The starting design was an antibody Fv directed at the delta subunit of ATP synthase from Lachnospiraceae, or possibly one domain of it. All structures here are models, and every statement about binding is a prediction drawn from a modelled interface, not a measurement.

Target sequence: MVIKMQQTAVHNNAVVLSELPVERSEVSGVLKTIESEPLLMEFLMSPVIFYRKKEAVEKKISKAAGLSKTMTGFLLVMIRNHNERIIPDILREYLRLEDEKAGILKAELFYTDEGNLEADKKKAKASLEKLFPDAKFDFAVHQDKNLIGGYLVRCKNFEIDRSYKGQLRQLQNKLYGR

Starting design: VH: QVQLVQSGAEVKKPGSSVKVSCKASGGTLLLRPVSWVRQAPGQGLEWMGWILRVLDKTNYAQKFQGRVIITADESSNTAYMELNSLKSEDTAVYYCAKRRDPDLNDDSDTYYSGLDIWGQGTMVTVSS VL: DIVLTQTPLSLPVSLGDQASISCRSSQSLLDSDGNTELHWYLQKPGQSPKLLIYKVSNRFSGVPDRFSGSGSGTDFTLKISRVEAEDLGVYFCSQDPRGRTITFGAGTKLELK

Backbone model:
């Protein structure tokens, strides 16, 4: 129940934000600013700091991040309504919604050898294009040497496992009836 | 790319104070802690404290508590370290250092951890 | 207060040697997010310290692959597989938890025999 209510509040506020005249780049920028210095969120979430001081700090953060008046106003409303804790989640959901409107899907590529990264990315993209023919892909790449070799790509609820670890597991299952 | 440029070398008498400046270009000092680290001749690195200007929050190493004042001026994008009641043991090179900011205009930017931006250092000599 | 103890304090080598430097923390450096903010710096004579390895094992940009870091909890190691002349200098480990104090080890001087 509690988790479901927080997800609904996150989504609803992200939809509100998506209907405001804000740029994707400024939302991405403030999210990066907040994530790069955890002391900023620790300050905003403190129950012993007066609203006016939180407001003054948020205005400085907004100015330093080059935020529009509208984006700054949205963040101040979140602080006034005691929604500081979910601000990062709201911003991430907004970015997901905007990418969906643009037909951009997030894909996670797990690779083993950096020398093969561009080739693996090309193969992963081709495989994903078969599953999502009208989509564009934004790849987040991660090295995972535990795959032994090859790569693994995830997009939405699909996983394409071209790793040596996956192939060895399937061969093992075939030989031992697992 | 942020660069940190420090003020020039100083010679001071015991009992006096020194104030070293650290000016940033290519980025802001507002949003990340700016640390001060010193190194006596032939010795190791010694963290003195940091300031996070946007929160007006400082944190000082216990050894320097009561003697060090770290400030930052947003308009000049400059941090300062003032060390009072100087002793000959305070003869050292003083560095400012920080973590770099992420590139807010590059969604693919992976920023690093640790103090990856250092000033050139400021020699402070305390002698009678 | 976290104390970092480096060993050895001086490490004489010949070029081409393998070198190993230890850093031991008085407390575990594993944070609640599963991260360990343990870093290695190299200071060459007359220069500012330069970041070499961050978060235990990640090479900073431009750092050759002959440098590697490892360890967890309280025990950490920096290794150089083949020492080159440009590797000479003083190596420092550091712990740098966000929002808290920063600590440096005493340093290890890598020098020619």
């Amino acid at each position: 129940m509690v988790i479901k209510m927080q997800q609904t509040a996150v989504h609803n506020n992200a939809v509100v934000l998506s209907e405001l005249p804000v740029e994707r780049s400024e939302v991405s920028g403030v999210l990066k600013t907040i994530e790069s210095e955890p002391l900023l969120m620790e300050f905003l979430m403190s129950p012993v700091i007066f609203y006016r001081k939180k407001e003054a700090v948020e205005k400085k953060i907004s100015k330093a991040a080059g935020l529009s008046k509208t984006m700054t106003g949205f963040l101040l409303v979140m602080i006034r309504n005691h929604n500081e804790r979910i601000i990062p989640d709201i911003l991430r959901e907004y970015l997901r919604l905007e990418d969906e409107k643009a037909g951009i899907l997030k894909a996670e590529l797990f690779y083993t050898d950096e020398g093969n990264l561009e080739a693996d990315k090309k193969k992963a993209k081709a495989s994903l294009e078969k599953l999502f023919p009208d989509a564009k892909f934004d790849f987040a790449v991660h090295q995972d040497k535990n795959l032994i070799g090859g790569y693994l790509v995830r997009c939405k609820n699909f996983e394409i496992d071209r790793s040596y670890k996956g192939q060895l597991r399937q061969l093992q299952n075939k030989l031992y009836g697992r | 790319q942020v660069q940190l440029v420090q003020s020039g070398a100083e010679v001071k008498k015991p009992g006096s104070s020194v104030k070293v400046s650290c000016k940033a270009s290519g980025g802001t000092l507002l949003l990340r802690p700016v640390s001060w680290v010193r190194q006596a001749p032939g010795q190791g690195l010694e963290w003195m404290g940091w300031i996070l200007r946007v929160l007006d929050k400082t944190n000082y190493a216990q050894k320097f508590q009561g003697r060090v004042i770290i400030t930052a001026d947003e308009s000049s994008n400059t941090a300062y370290m003032e060390l009072n009641s100087l002793k000959s043991e305070d003869t050292a090179v003083y560095y400012c250092a920080k973590r770099r900011d992420p590139d807010l205009n590059d969604d693919s930017d992976t920023y690093y951890s640790g103090l990856d931006i250092w000033g050139q250092g400021t020699m402070v000599t305390v002698s009678s | 207060d976290i104390v970092l103890t480096q060993t050895p304090l001086s490490l004489p080598v010949s070029l081409g040697d393998q070198a190993s430097i230890s850093c031991r923390s008085s407390q575990s450096l594993l944070d609640s997010d599963g991260n360990t903010e343990l870093h290695w710096y190299l200071q060459k004579p007359g220069q500012s310290p330069k970041l070499l390895i961050y978060k235990v094992s990640n090479r900073f940009s431009g750092v050759p692959d002959r440098f590697s870091g490892s360890g967890s909890g309280t025990d950490f190691t920096l290794k150089i597989s083949r020492v080159e002349a440009e590797d000479l200098g003083v190596y420092f480990c550091s712990q740098d938890p966000r929002g808290r104090t920063i600590t440096f080890g005493a340093g290890t001087k890598l020098e020619l025999k």

Residues are numbered sequentially along each chain, not by an antibody scheme. HC and LC mark the heavy and light chains, and numbered residues without a prefix belong to the target.

The heavy chain made nearly all the contacts with a largely helical site. In CDR-H1, HC Leu31 lay against Ile61 and Ala64, while HC Arg32 and HC Pro33 met Glu37. In CDR-H2, HC Trp50, HC Leu52 and HC Leu55 gathered around Leu39. CDR-H3 ran past Gly29, Lys32 and Ser36, with HC Asp107 forming a salt bridge to Arg24. From the light chain, LC Arg98 touched Pro38.

## Trial 1: HC Leu104Val

HC Leu104Val, in CDR-H3, left predicted binding unchanged. Leucine had rested on Gly29 and Lys32, whereas the shorter valine reached only Gly29. Elsewhere, HC Leu52 gained a contact with Glu37. The packing against Lys32 seemed to matter little, and the starting design was retained.

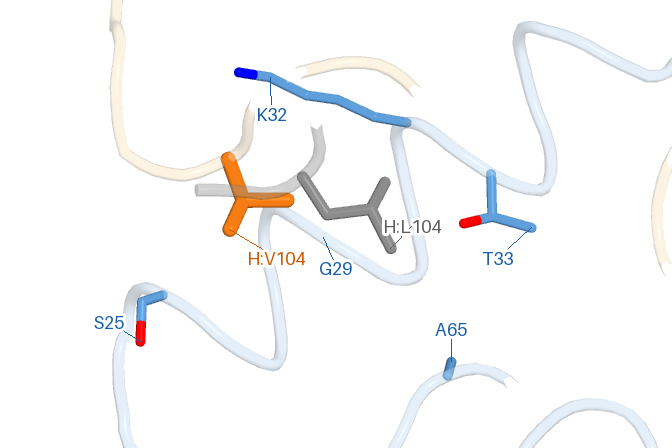
HC Leu104Val near Gly29 and Lys32, with the old side chain in gray, the new one in orange and target residues in blue. In every panel, a dashed line is a polar contact in that particular model; the description keeps to bonds found in a majority of the models.

## Trial 2: HC Leu104Tyr

HC Leu104Tyr performed about as well as the starting design in silico. Despite its size, tyrosine also touched only Gly29, while LC Arg98 gained a hydrogen bond to the Ser36 backbone. The ring had found no new surface to cover, and the mutation was set aside.

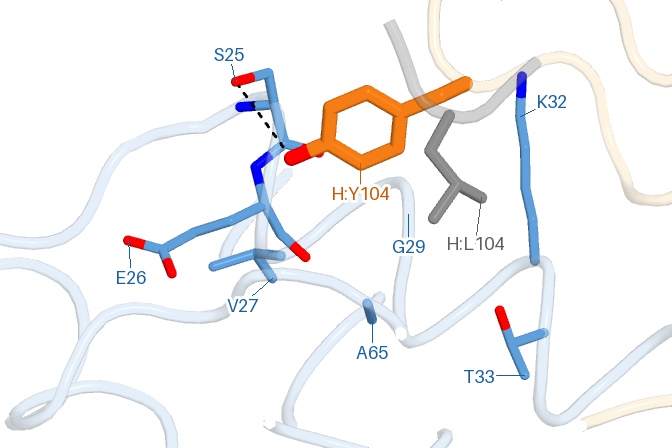
HC Leu104Tyr with Gly29, Lys32 and neighbouring target residues.

## Trial 3: HC Leu52Phe

With HC Leu52Phe, in CDR-H2, predicted binding improved. Leucine had contacted Leu39 alone, but phenylalanine spanned Glu37, Leu39 and Leu40, probably covering this mostly hydrophobic patch more fully. HC Arg99 also gained a salt bridge to Glu37 and HC Leu30 reached Lys60, although CDR-H3 gave up some packing on Ser36 and Lys32. This became the best design so far.

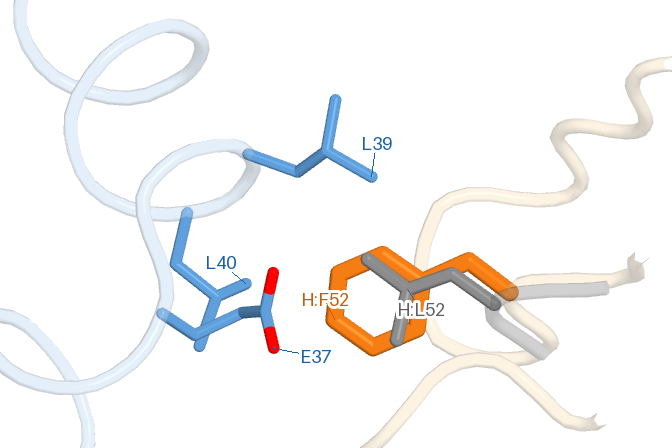
HC Leu52Phe beside Glu37, Leu39 and Leu40.

## Trial 4: HC Leu104Phe

Adding HC Leu104Phe was predicted to boost binding. Where leucine now touched only Gly29, phenylalanine extended to Ala65 and Leu67. Glycine and alanine leave room on a helix surface, which a flat nonpolar ring could plausibly occupy. Framework residue HC Glu74 gained a salt bridge to Lys60, and HC Leu55 lost Val57. Tyrosine's lack of effect might reflect its hydroxyl, but it had been tested without HC Phe52. Both phenylalanines were carried forward.

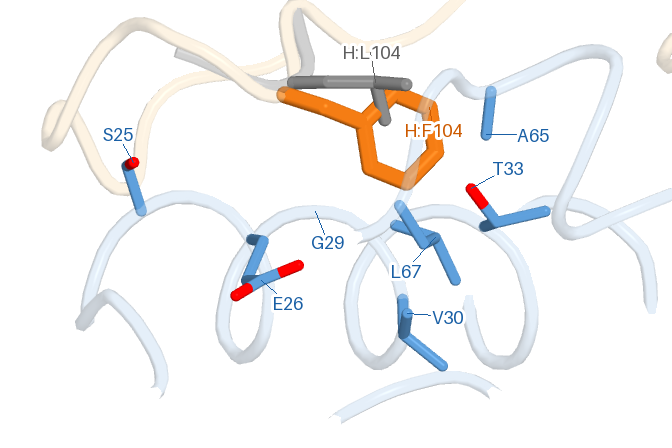
HC Leu104Phe near Gly29, Ala65 and Leu67, with the old binder laid onto the new pose.

## Trial 5: HC Leu31Arg

The HC Leu31Arg variant was expected to be a far weaker binder. Leucine had sat against Ile61, Ala64 and Ala65, and with arginine the complex could not be modelled reliably. There were thus no new contacts to interpret, but a long, charged side chain is presumably ill suited to this nonpolar helix face. Leucine stayed.

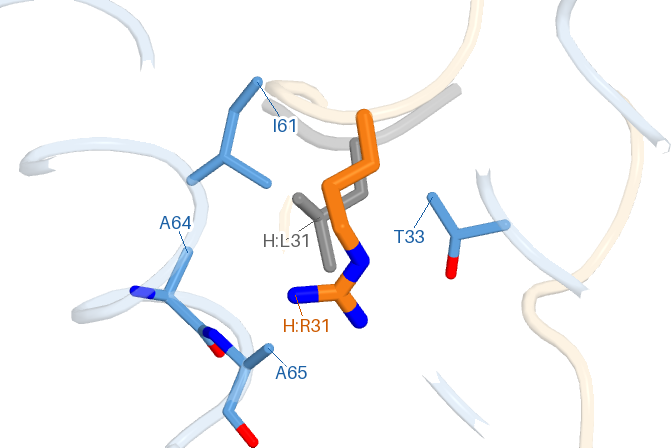
HC Leu31Arg with Ile61, Ala64 and Ala65.

## Trial 6: HC Phe52Asn

HC Phe52Asn sharply reduced predicted binding and was rejected. The ring had covered Glu37, Leu39 and Leu40, whereas asparagine yielded no trustworthy arrangement of the complex. Together with trial 3, this suggested that the position rewarded hydrophobic bulk, which a small polar amide could not supply.

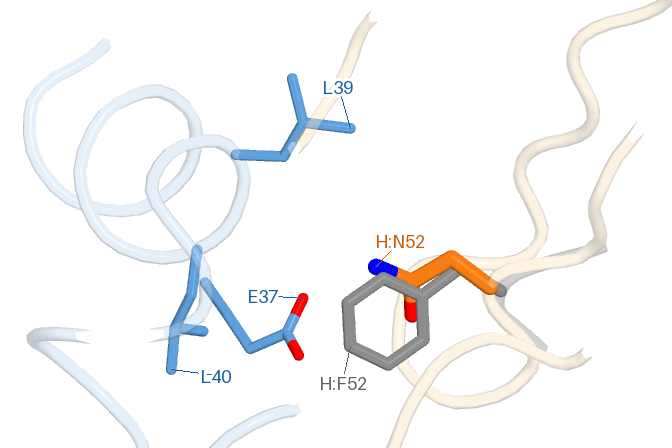
HC Phe52Asn beside Glu37, Leu39 and Leu40.

## Trial 7: LC Arg98Phe

LC Arg98Phe, in CDR-L3, underperformed the best design so far in silico. Arginine had packed against Pro38, and phenylalanine added Glu37 and Leu39, but the salt bridge from HC Arg99 to Glu37 disappeared. Broader contact may not have repaid the cost of placing a nonpolar ring beside a carboxylate. Arginine was kept.

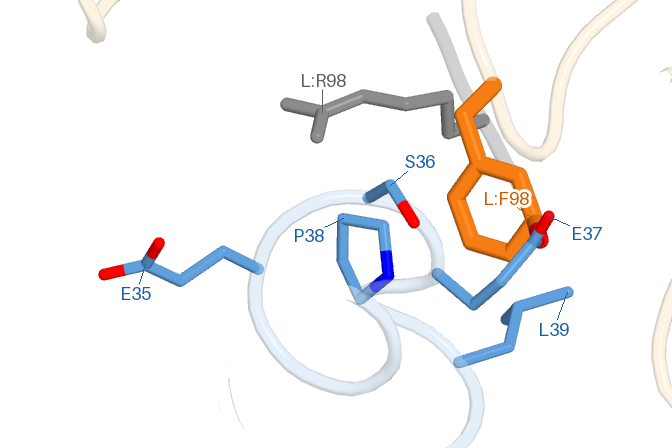
LC Arg98Phe alongside Glu37, Pro38 and Leu39.

## Trial 8: HC Leu55Ala

HC Leu55Ala was predicted to diminish binding greatly. Leucine had engaged Leu39, Leu40 and Phe43, of which alanine retained only Phe43. HC Leu31 also lost Ala64, and the HC Arg99 salt bridge broke. New contacts, such as HC Val54 with Val57, apparently could not compensate for an underfilled hydrophobic patch, so leucine remained.

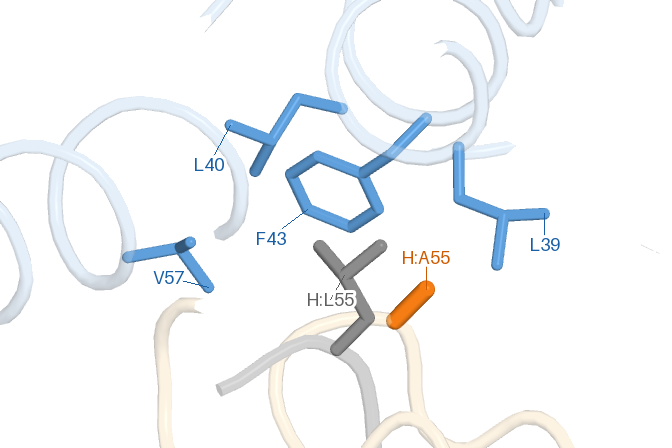
HC Leu55Ala with Leu39, Leu40, Phe43 and Val57.

## Trial 9: HC Pro33Asn

Predicted binding was reduced by HC Pro33Asn, in CDR-H1. Proline had packed against Glu37, which asparagine only grazed. The HC Arg99 salt bridge was again lost, although CDR-H3 gained backbone hydrogen bonds to Glu26 and Lys32. The rigid proline may have helped organize the residues around Glu37, and it was retained.

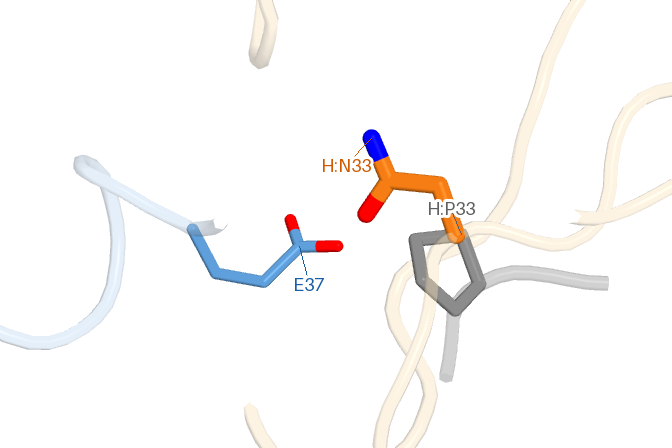
HC Pro33Asn next to Glu37.

## Trial 10: HC Tyr111Asn

HC Tyr111Asn, in CDR-H3, outperformed the best design so far in silico. Tyrosine had leaned on Lys32 and Ser36. Asparagine let go of Ser36, kept Lys32 and formed a hydrogen bond to its backbone, while HC Phe104 gained a backbone-to-backbone hydrogen bond with Glu26. A compact polar group probably suited this polar stretch and let the loop settle against the helix. The mutation joined the two phenylalanines.

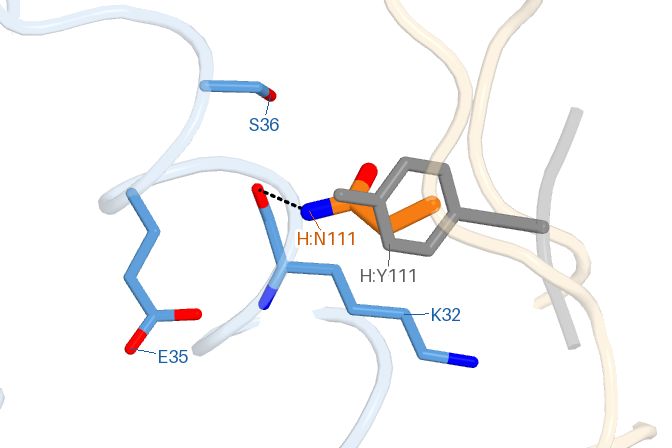
HC Tyr111Asn near Lys32, Glu35 and Ser36.

## Trial 11: HC Arg99Lys

HC Arg99Lys made no appreciable difference to predicted binding. Lysine preserved arginine's salt bridge with Glu37 and added a hydrogen bond to the Ser36 backbone. Either positive side chain appeared adequate, and arginine stayed.

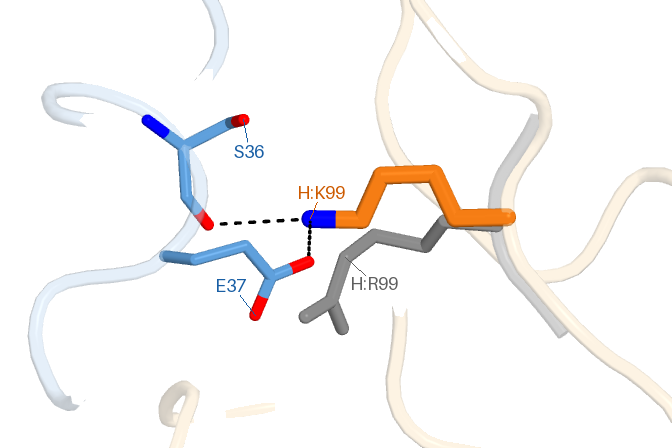
HC Arg99Lys with Ser36 and Glu37.

## Trial 12: HC Asp107Glu

The HC Asp107Glu variant was expected to bind about as well as the best design so far. Aspartate had packed against Arg24 and Ser25, formed a salt bridge with Arg24 and hydrogen-bonded to Lys32 through its own backbone. Glutamate kept all of this and also reached Ser28. The extra length brought no evident advantage and was not adopted.

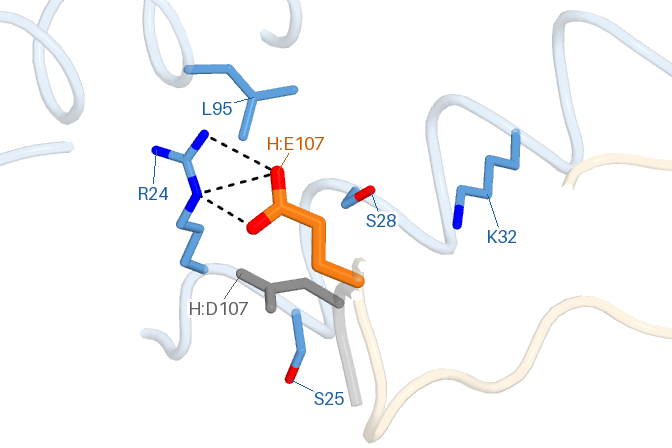
HC Asp107Glu near Arg24, Ser25, Ser28 and Lys32.

## Trial 13: HC Asp107Pro

HC Asp107Pro gave a weaker predicted binder. Of aspartate's contacts, only that with Ser25 survived, and HC Leu30 also lost Lys60. Proline has neither a polar side chain nor a backbone NH, and it restricts loop shape, any of which could have contributed. It was discarded.

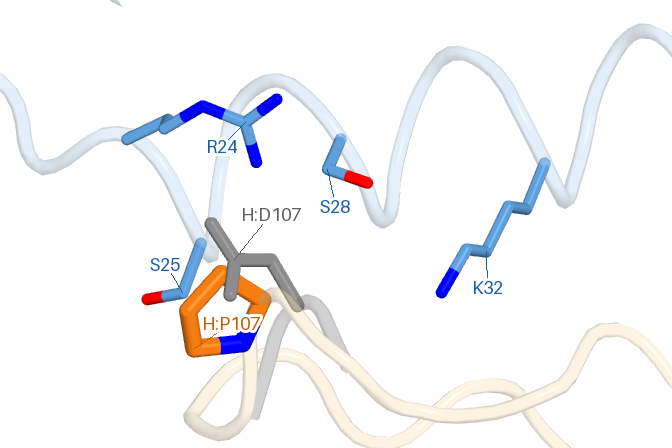
HC Asp107Pro with Arg24, Ser25 and Lys32.

## Trial 14: HC Asp107Asn

Predicted binding held steady with HC Asp107Asn. The salt bridge and the bond to Lys32 were lost, but the neutral amide formed hydrogen bonds with Arg24 and the Ser25 backbone, and HC Pro102 gained Thr33. The position therefore seemed to need a polar partner for Arg24, though not necessarily a charged one. Aspartate remained.

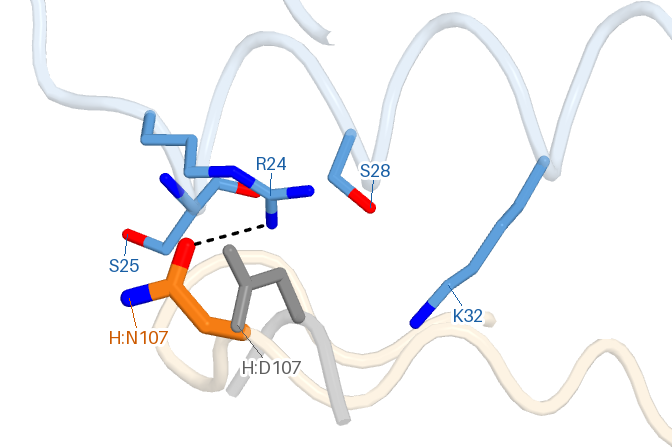
HC Asp107Asn beside Arg24, Ser25 and Lys32.

## Trial 15: HC Phe104Leu

The reversion HC Phe104Leu diminished predicted binding. Phenylalanine had by now covered Gly29, Val30, Ala65 and Leu67, with backbone hydrogen bonds to Ser25 and Glu26. Leucine kept only Gly29, and CDR-H1 lost some packing on Ala64, Ala65 and Glu37. As in trial 4, the ring appeared to fill a space that leucine could not, so phenylalanine was kept.

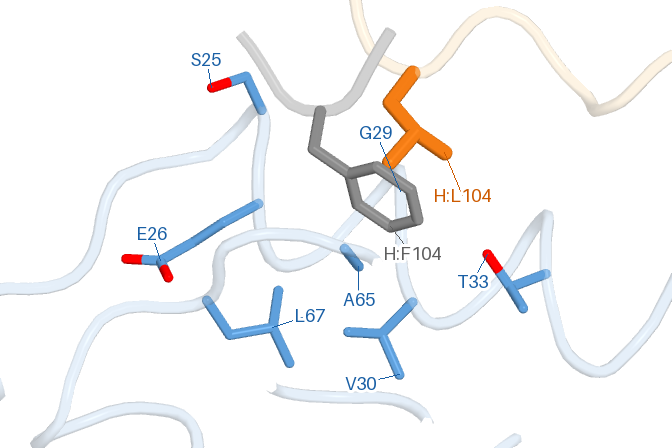
HC Phe104Leu with Gly29, Val30, Ala65 and Leu67.

## The resulting design

The best design overall came from trial 10 and carried HC Leu52Phe, HC Leu104Phe and HC Tyr111Asn. Its interface was modelled with confidence, and it was expected to be a far stronger binder than the starting design.

Final design: VH: QVQLVQSGAEVKKPGSSVKVSCKASGGTLLLRPVSWVRQAPGQGLEWMGWIFRVLDKTNYAQKFQGRVIITADESSNTAYMELNSLKSEDTAVYYCAKRRDPDFNDDSDTNYSGLDIWGQGTMVTVSS VL: DIVLTQTPLSLPVSLGDQASISCRSSQSLLDSDGNTELHWYLQKPGQSPKLLIYKVSNRFSGVPDRFSGSGSGTDFTLKISRVEAEDLGVYFCSQDPRGRTITFGAGTKLELK

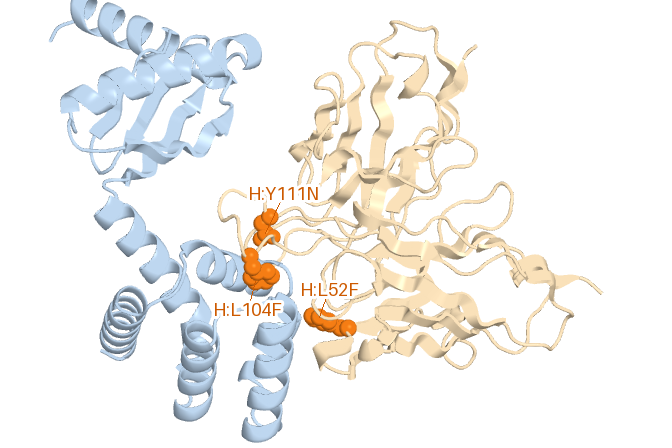
The whole final complex, with the target in pale blue, the binder in pale orange and side chains that differ from the start as orange spheres.

The predictions favored nonpolar side chains on three patches of this target: HC Phe52 and HC Leu55 over Leu39, Leu40 and Phe43; HC Leu31 against Ile61, Ala64 and Ala65; and HC Phe104 across Gly29, Val30, Ala65 and Leu67. Around these, they favored a small hydrogen-bonding residue at HC 111 for the Lys32 backbone, and accepted arginine or lysine at HC 99 for Glu37 and aspartate, glutamate or asparagine at HC 107 for Arg24. They argued against placing charged, polar or undersized side chains on the hydrophobic patches, introducing proline at HC 107, and disturbing the surroundings of Glu37 by replacing HC Pro33 with asparagine or LC Arg98 with phenylalanine.